The target is a SnoaL-like domain-containing protein from Actinomycetes.

Target sequence: MTDIRKNTQLVLDYLETMWNQGRVEEAERFVAAELAQHNHGLADGRAALVGLIGSLRSQFPELRFEVARTAAEGELVFVHSHAVLVPGQPGMAVVDVFRIADGLIAEHWDVAAEVPPTTASGRPVI

Starting minibinder sequence: SERERILSLLGPEARAEVEAFFRENPGGYTEEAAEAFIDKQLPPFPIELARHAFRRTLEALQALQ

Co-folded model of the target and the binder:
Amino acid sequence: MTDIRKNTQLVLDYLETMWNQGRVEEAERFVAAELAQHNHGLADGRAALVGLIGSLRSQFPELRFEVARTAAEGELVFVHSHAVLVPGQPGMAVVDVFRIADGLIAEHWDVAAEVPPTTASGRPVI
Amino acid sequence: SERERILSLLGPEARAEVEAFFRENPGGYTEEAAEAFIDKQLPPFPIELARHAFRRTLEALQALQ
């Protein structure tokens, strides 16, 4: 239980610090050097992740992740969020999954889908 | 202008890619042209979040013409 709370807080702090604030120089606080990456567009490792975030912040300086909900079990943290890179765009609904080892993000998976303008139920997808 | 506002939300590299897209695609935005342009790029568009943001930006700028 205590480890799950710490793991969730680590991930939330990672998203805010590195993605939302662009402070990629703090990567060693959050991410293991040998990060195992499952996003098909990224190589393994902290350095590749730092490069990606820095590049995206440079291209889209107003990007933000807004966390909707989280869940944690064992070493895993699941984050369901709304990512908007350019204000005014619909953005994407994202689920990020992180495995935590030794107090650091050690592995990452994700899925993302466009946020549609309407839904059959009238409920937003996120 | 609305064009200037949209461009102001982008960094210089992303603005240059927008300009390159329209230069290389004089017929303007279609989803097919945007995907072909993106597929020829290695960074800056390695993940779906970036591809989506770029496509929506091109579409918005096209709609102002």

All structures and binding effects described here are computed predictions, and none has been measured.

## Mutant 1

With A50W, A53Y and T57Y, computed binding goes down sharply. In the starting binder's fourth helix, Ala50 grazes target Leu56, Phe60 and Leu85, Ala53 rests against the latter two, and Thr57 hydrogen-bonds to target Gln89. The mutant cannot be placed reliably on the target, perhaps because this close-fitting face has no room for three new aromatic side chains.

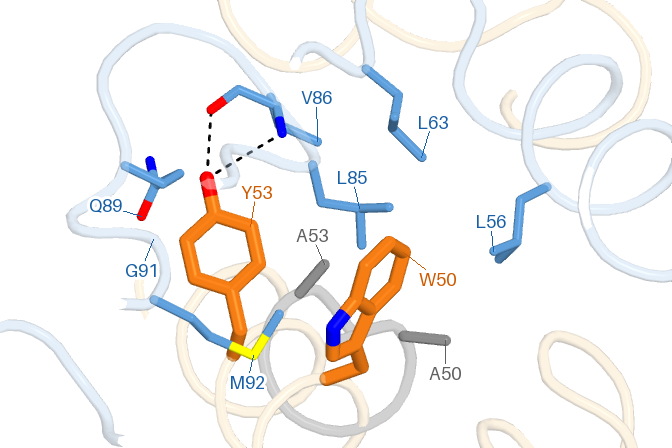
A53Y and A50W, with old side chains in gray, new ones in orange, and target residues including Leu56, Leu85 and Gln89 in blue. The close-ups each come from a single predicted structure, whose polar contacts are dashed; the text counts only contacts that most of the models share.

## Mutant 2

The R56S mutant is predicted to bind more weakly than the start. Serine keeps the arginine's contact with target Gln89 but loses its salt bridge to target Glu114. The missing charge pair is a likely cause, although contacts elsewhere also shift.

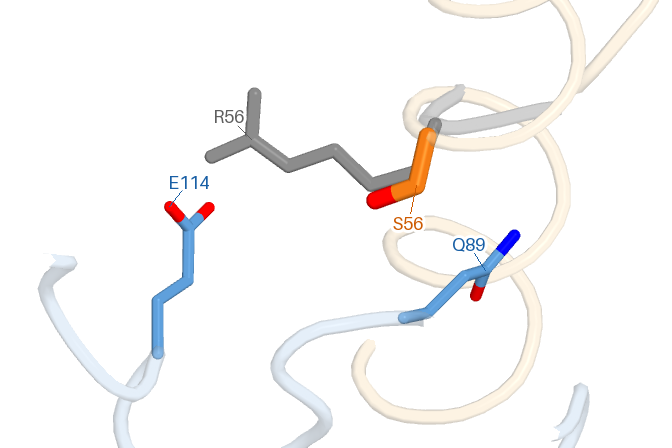
R56S beside target Gln89 and Glu114.

## Mutant 3

Combining L9Y, H52K and R56S sends computed binding far down. Binder Tyr9 retains target Val86 and Pro87 and also reaches Glu62. Binder Lys52 takes over the salt bridge to target Glu114 from position 56, but gives up the histidine's contact with target Met92. Binder Leu49 also loses target Phe65, so poorer hydrophobic packing may contribute.

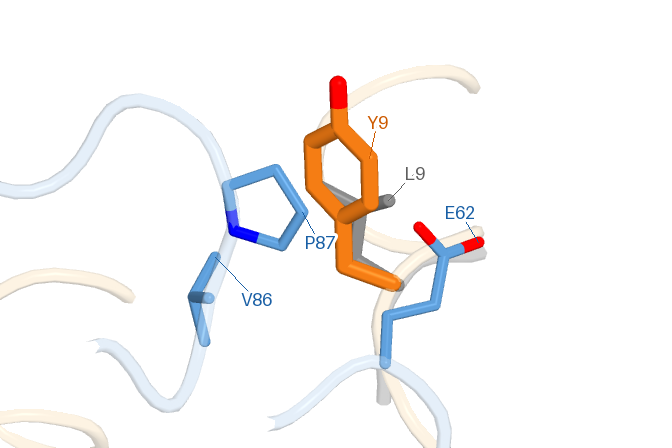
L9Y near target Glu62, Val86 and Pro87.

## Mutant 4

G11E makes computed binding go down steeply. Binder Gly11 lies in the loop after the first helix, where its backbone hydrogen-bonds to the backbone of target Gln59. With glutamate there, no dependable bound arrangement emerges. The loop may need a conformation or a close approach that glycine permits.

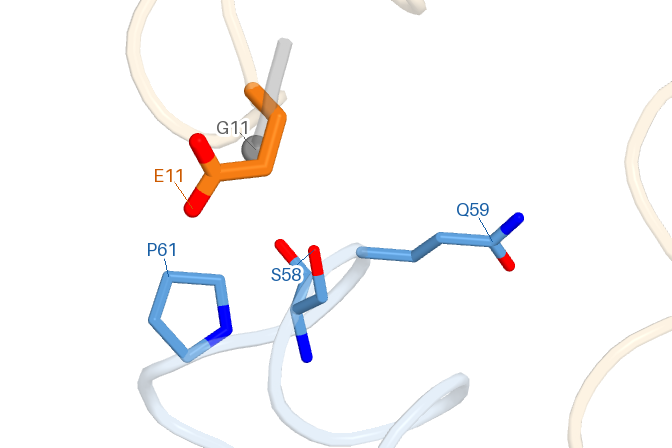
G11E next to target Ser58, Gln59 and Pro61.

## Mutant 5

With G11D, the binder is predicted to bind far more weakly. The shorter acid also leaves the complex uncertain, consistent with a need for glycine at the backbone contact with target Gln59. Both replacements are negative, however, so charge and shape cannot be separated.

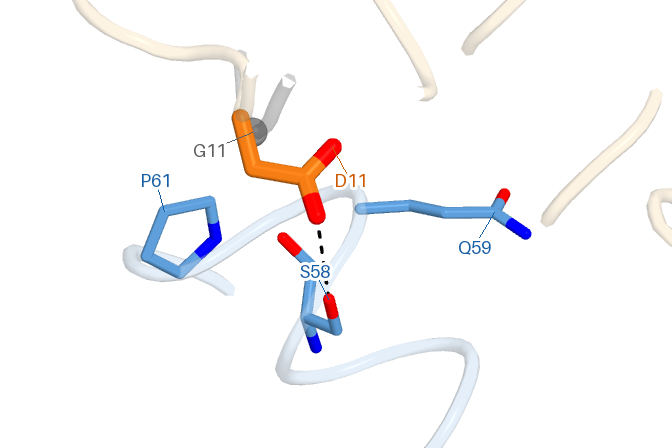
G11D next to target Ser58, Gln59 and Pro61.

## Mutant 6

After I47G, computed binding goes down. Binder Ile47, in the loop before the fourth helix, lies against target Leu52 and Leu56, whereas glycine makes no lasting contact. Uncovering these leucines probably carries a cost, and the salt bridge from binder Arg56 to target Glu114 also disappears. The start is still the running best.

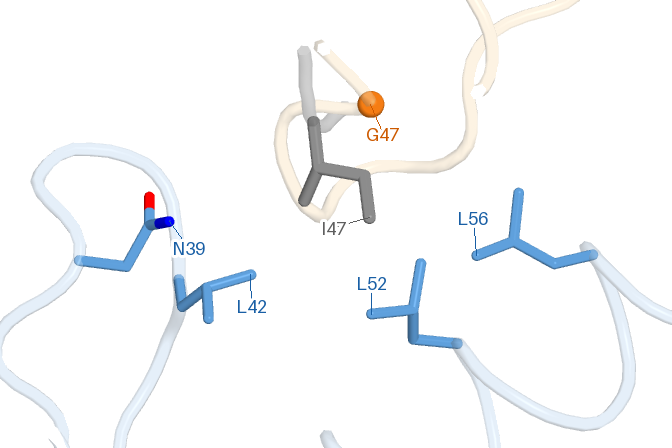
I47G with target Asn39, Leu42, Leu52 and Leu56.

## Mutant 7

The mutant carrying L9R, I47S and R56S is predicted to bind far more tightly and becomes the running best. Arg9, on the binder's first helix, keeps the leucine's packing against target Val86 and Pro87 and adds a salt bridge to Glu62. Arginine suits such a site, with a hydrocarbon stem for packing and a positive tip for the acid.

Binder Ser47 only brushes target Leu52 and Leu56, but binder Phe45 now settles against target Gly51 and Leu52, perhaps compensating. Binder Gln41 gains a backbone hydrogen bond to target Gln59. Since R56S is unfavorable alone, the gain plausibly comes from one or both of its partners, though neither is isolated. All three carry forward.

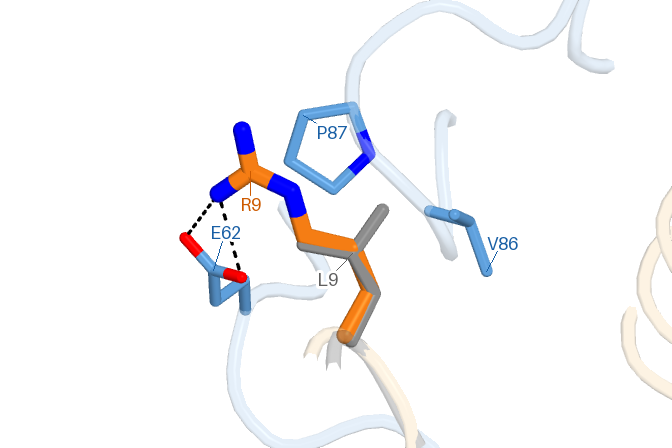
L9R with target Glu62, Val86 and Pro87.

## Mutant 8

I38A, D39E and S56N together take computed binding far below the running best. Binder positions 38 and 39, in the third helix, have no stable target contact before or after, and Asn56 meets target Gln89 as serine does. Binder Gln41 and Phe54 both lose their hold on target Gln59, which may reflect disturbed packing within the binder.

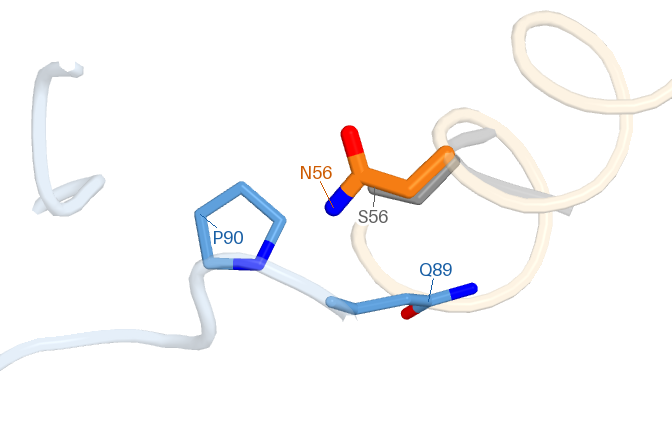
S56N beside target Gln89 and Pro90.

## Mutant 9

With Q41V, P46N and F54M, the design is predicted to bind more weakly. Binder Val41 preserves the backbone hydrogen bond to target Gln59, and Asn46, like proline, only skims target Gly41. The clearest difference is at binder position 54, where methionine keeps target Phe60 but loses Gln59. A broad ring may span that pair better.

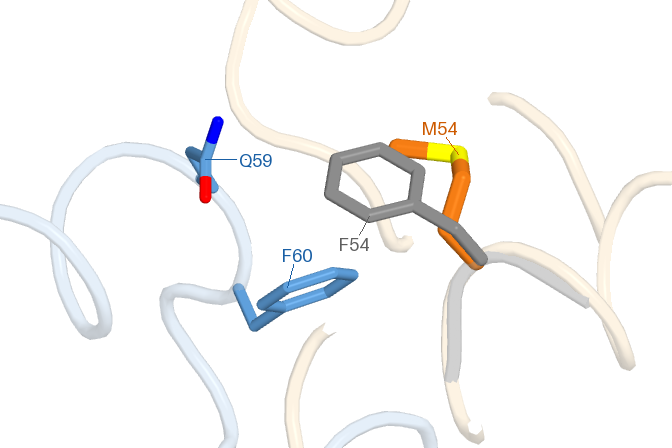
F54M with target Gln59 and Phe60.

## Mutant 10

P46N, S47G and S56V bring computed binding down. Binder Asn46 sits more firmly against target Gly41, Val56 still meets target Gln89, and Gly47 loses the serine's light contact with target Leu52 and Leu56. Removing a proline and adding a glycine may loosen the loop, but the individual effects are unresolved.

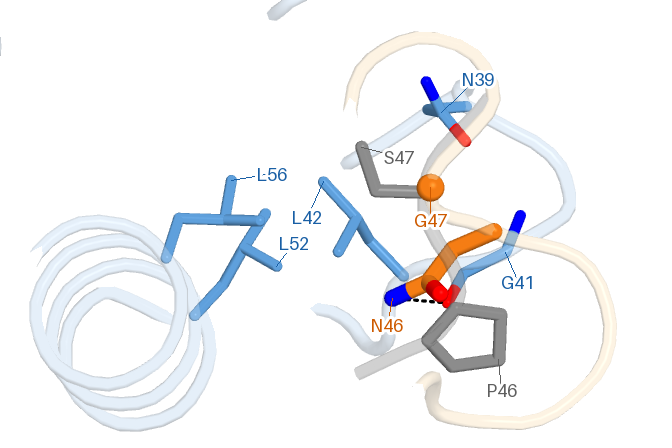
P46N and S47G near target Gly41, Leu52 and Leu56.

## Mutant 11

The Q41M mutant is predicted to bind much more weakly. This residue in the binder's third helix makes the same backbone hydrogen bond to target Gln59 before and after. The contacts do not explain the drop.

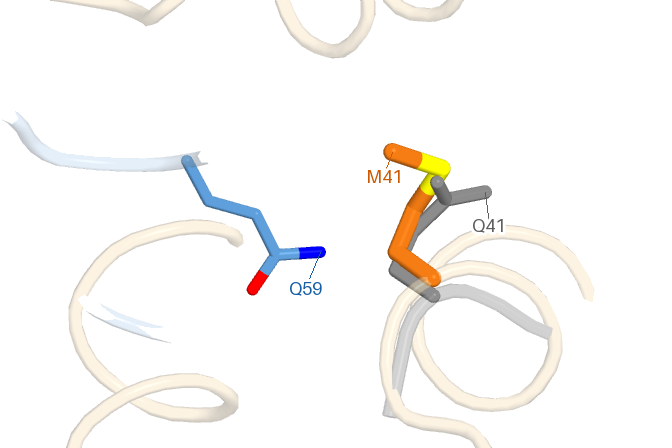
Q41M beside target Gln59.

## Mutant 12

With A14L, S47R and H52Y, computed binding goes down by a wide margin. Leu14, in the binder's second helix, adds target Phe60 to its contact with Gln59, while binder Arg47 finds no steady partner. Binder Tyr52 trades target Met92 for Pro90, and binder Leu49 loses target Phe65. The same two losses occur in mutant 3, suggesting that histidine at 52 helps seat this helix.

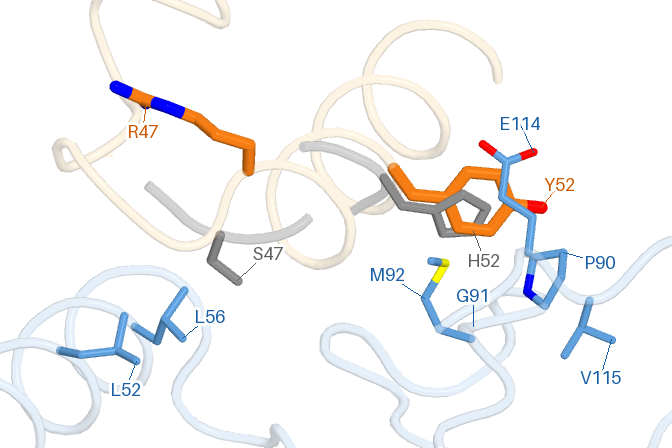
H52Y and S47R among target residues including Leu52, Leu56, Pro90, Met92 and Glu114.

## Mutant 13

H52N, A53V and T57H give a mutant predicted to bind far more weakly. In the running best, binder His52 contacts target Gly91, Met92 and Glu114, while binder Ala53 and Thr57 hydrogen-bond to target Gln89. The mutant has no trustworthy placement to compare. One possibility is that branched valine crowds target Phe60 and Leu85 where alanine fits.

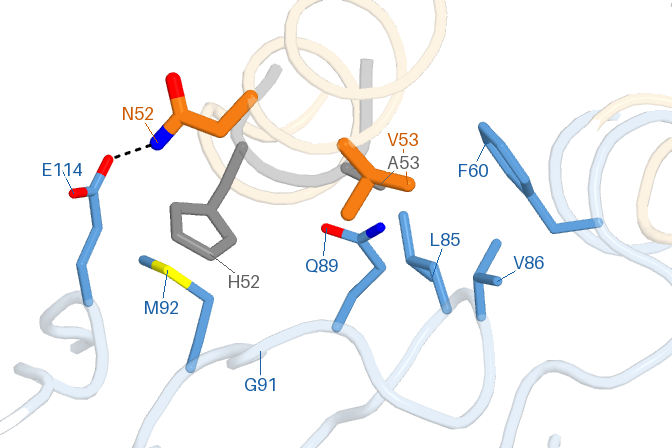
A53V and H52N near target Phe60, Leu85, Met92 and Glu114.

## Mutant 14

Under L49V, A53I and F54W, computed binding goes down heavily. Binder Leu49 normally reaches a hydrophobic patch of target Phe65, Ala83, Leu85 and Met92. Valine may fall short of it while the enlarged binder residues 53 and 54 crowd target Phe60, but the modelled complex is too uncertain to tell.

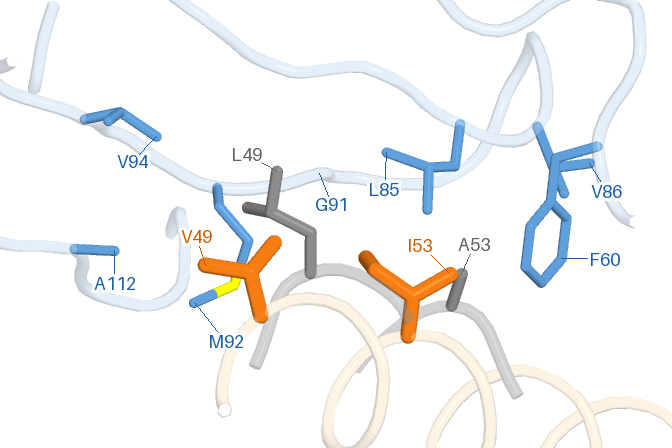
L49V and A53I near target Phe60, Leu85, Met92 and Val94.

## Mutant 15

With A50G, F54Y and T57V, computed binding goes up, and all three mutations join the running best. Binder Tyr54 keeps the ring's packing against target Gln59 and Phe60 and adds a hydrogen bond to Gln59. Binder Val57 exchanges the threonine's hydrogen bond to target Gln89 for nonpolar contact with Val86, and binder Gly50 stays only lightly engaged. The new interactions may outweigh the backbone hydrogen bonds lost at binder Gln41 and Ala53, though no single mutation can be credited.

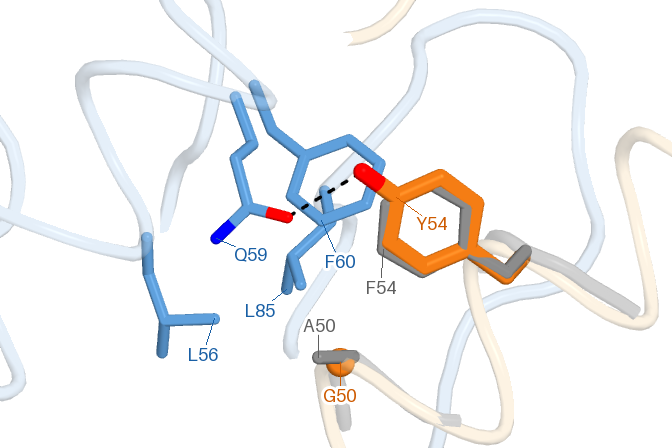
F54Y and A50G with target Leu56, Gln59, Phe60 and Leu85.

## Mutant 16

Adding L10I, A53F and Y54M drives computed binding far down. Binder Ile10 keeps the leucine's contact with target Phe60. Binder Phe53 reaches further, to target Leu63 and Ala83, but binder Leu49 loses target Leu85, as though the ring displaces it. Binder Met54 gives up both packing and hydrogen bonding with target Gln59, echoing the lost contact in mutant 9.

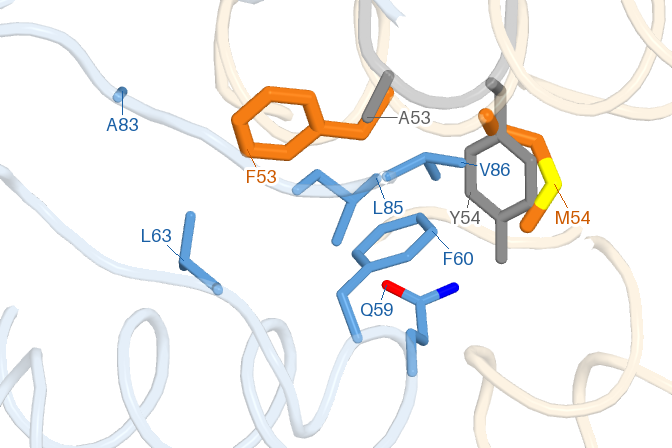
A53F and Y54M among target Gln59, Phe60, Leu63, Ala83 and Leu85.

## Mutant 17

The P43A mutant is predicted to bind more tightly and becomes the running best. Neither proline nor alanine at this binder loop position makes a lasting target contact, but binder Gln41 regains its backbone hydrogen bond to target Gln59. Releasing the proline's constraint may let the loop settle better. That bond also appears in unfavorable mutants, so it may be only part of the reason.

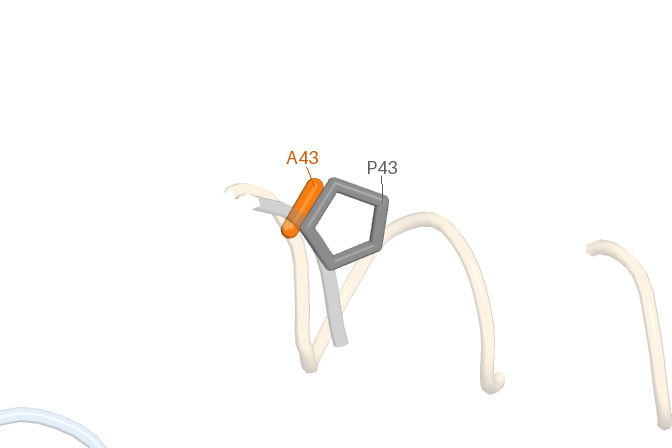
P43A, with no target residue close enough to be drawn.

## Mutant 18

With G50Q, Y54F and S56Q, computed binding goes down sharply. Binder Gln50 presses against target Leu56 and hydrogen-bonds to Gln59, while binder Phe54 loses the tyrosine's bond to that residue. Binder Gln56 shifts from target Gln89 to Pro90 and the Gly91 backbone. Meanwhile binder Phe45, Ser47 and Leu49 lose target Ser55, Leu56 and Ala83, respectively, suggesting that the longer side chains disturb the surrounding fit.

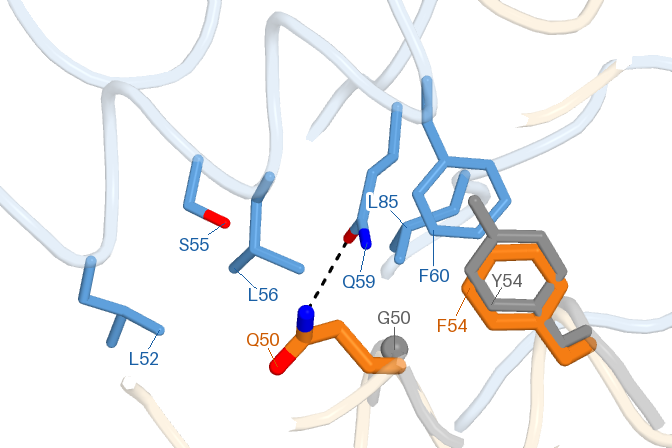
G50Q and Y54F near target Ser55, Leu56, Gln59 and Phe60.

## The best design

Mutant 17 is the best overall and is predicted to bind far more tightly than the start, with a confidently modelled interface. It carries L9R, P43A, I47S, A50G, F54Y, R56S and T57V.

Final sequence: SERERILSRLGPEARAEVEAFFRENPGGYTEEAAEAFIDKQLAPFPSELGRHAYRSVLEALQALQ

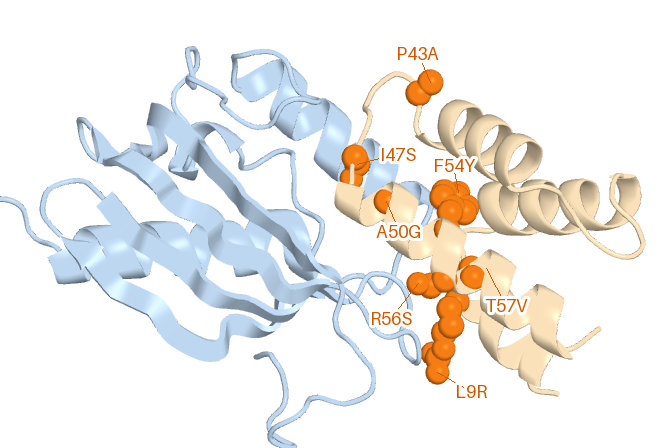
The whole final complex, with the target in pale blue, the binder in pale orange, and side chains that differ from the start as orange spheres.

## What this target wants

The predictions favor a close-fitting hydrophobic face on the binder's fourth helix: leucine at 49 for target Phe65, Ala83, Leu85 and Met92, histidine at 52 against target Met92, and small residues at 50 and 53. Tyrosine at 54 serves target Gln59 and Phe60, and valine at 57 meets target Val86.

Outside that helix, they favor arginine at binder position 9 beside target Glu62, leucine at 10 against target Phe60, and glycine at 11 for the backbone bond to target Gln59. Binder Phe45 covers target Leu52, and alanine is preferred to proline at binder position 43. Support for binder Arg9, Tyr54 and Val57 comes only from combined mutations.

The predictions argue against acids at binder position 11, methionine at 41 and glycine at 47. Serine at 56 survives in the best design but lowers computed binding on its own. Every mutant that enlarges position 50 or 53, or replaces His52, is predicted to bind far more weakly, though always alongside other mutations. Added bulk on this face is therefore best avoided, even where it creates new contacts.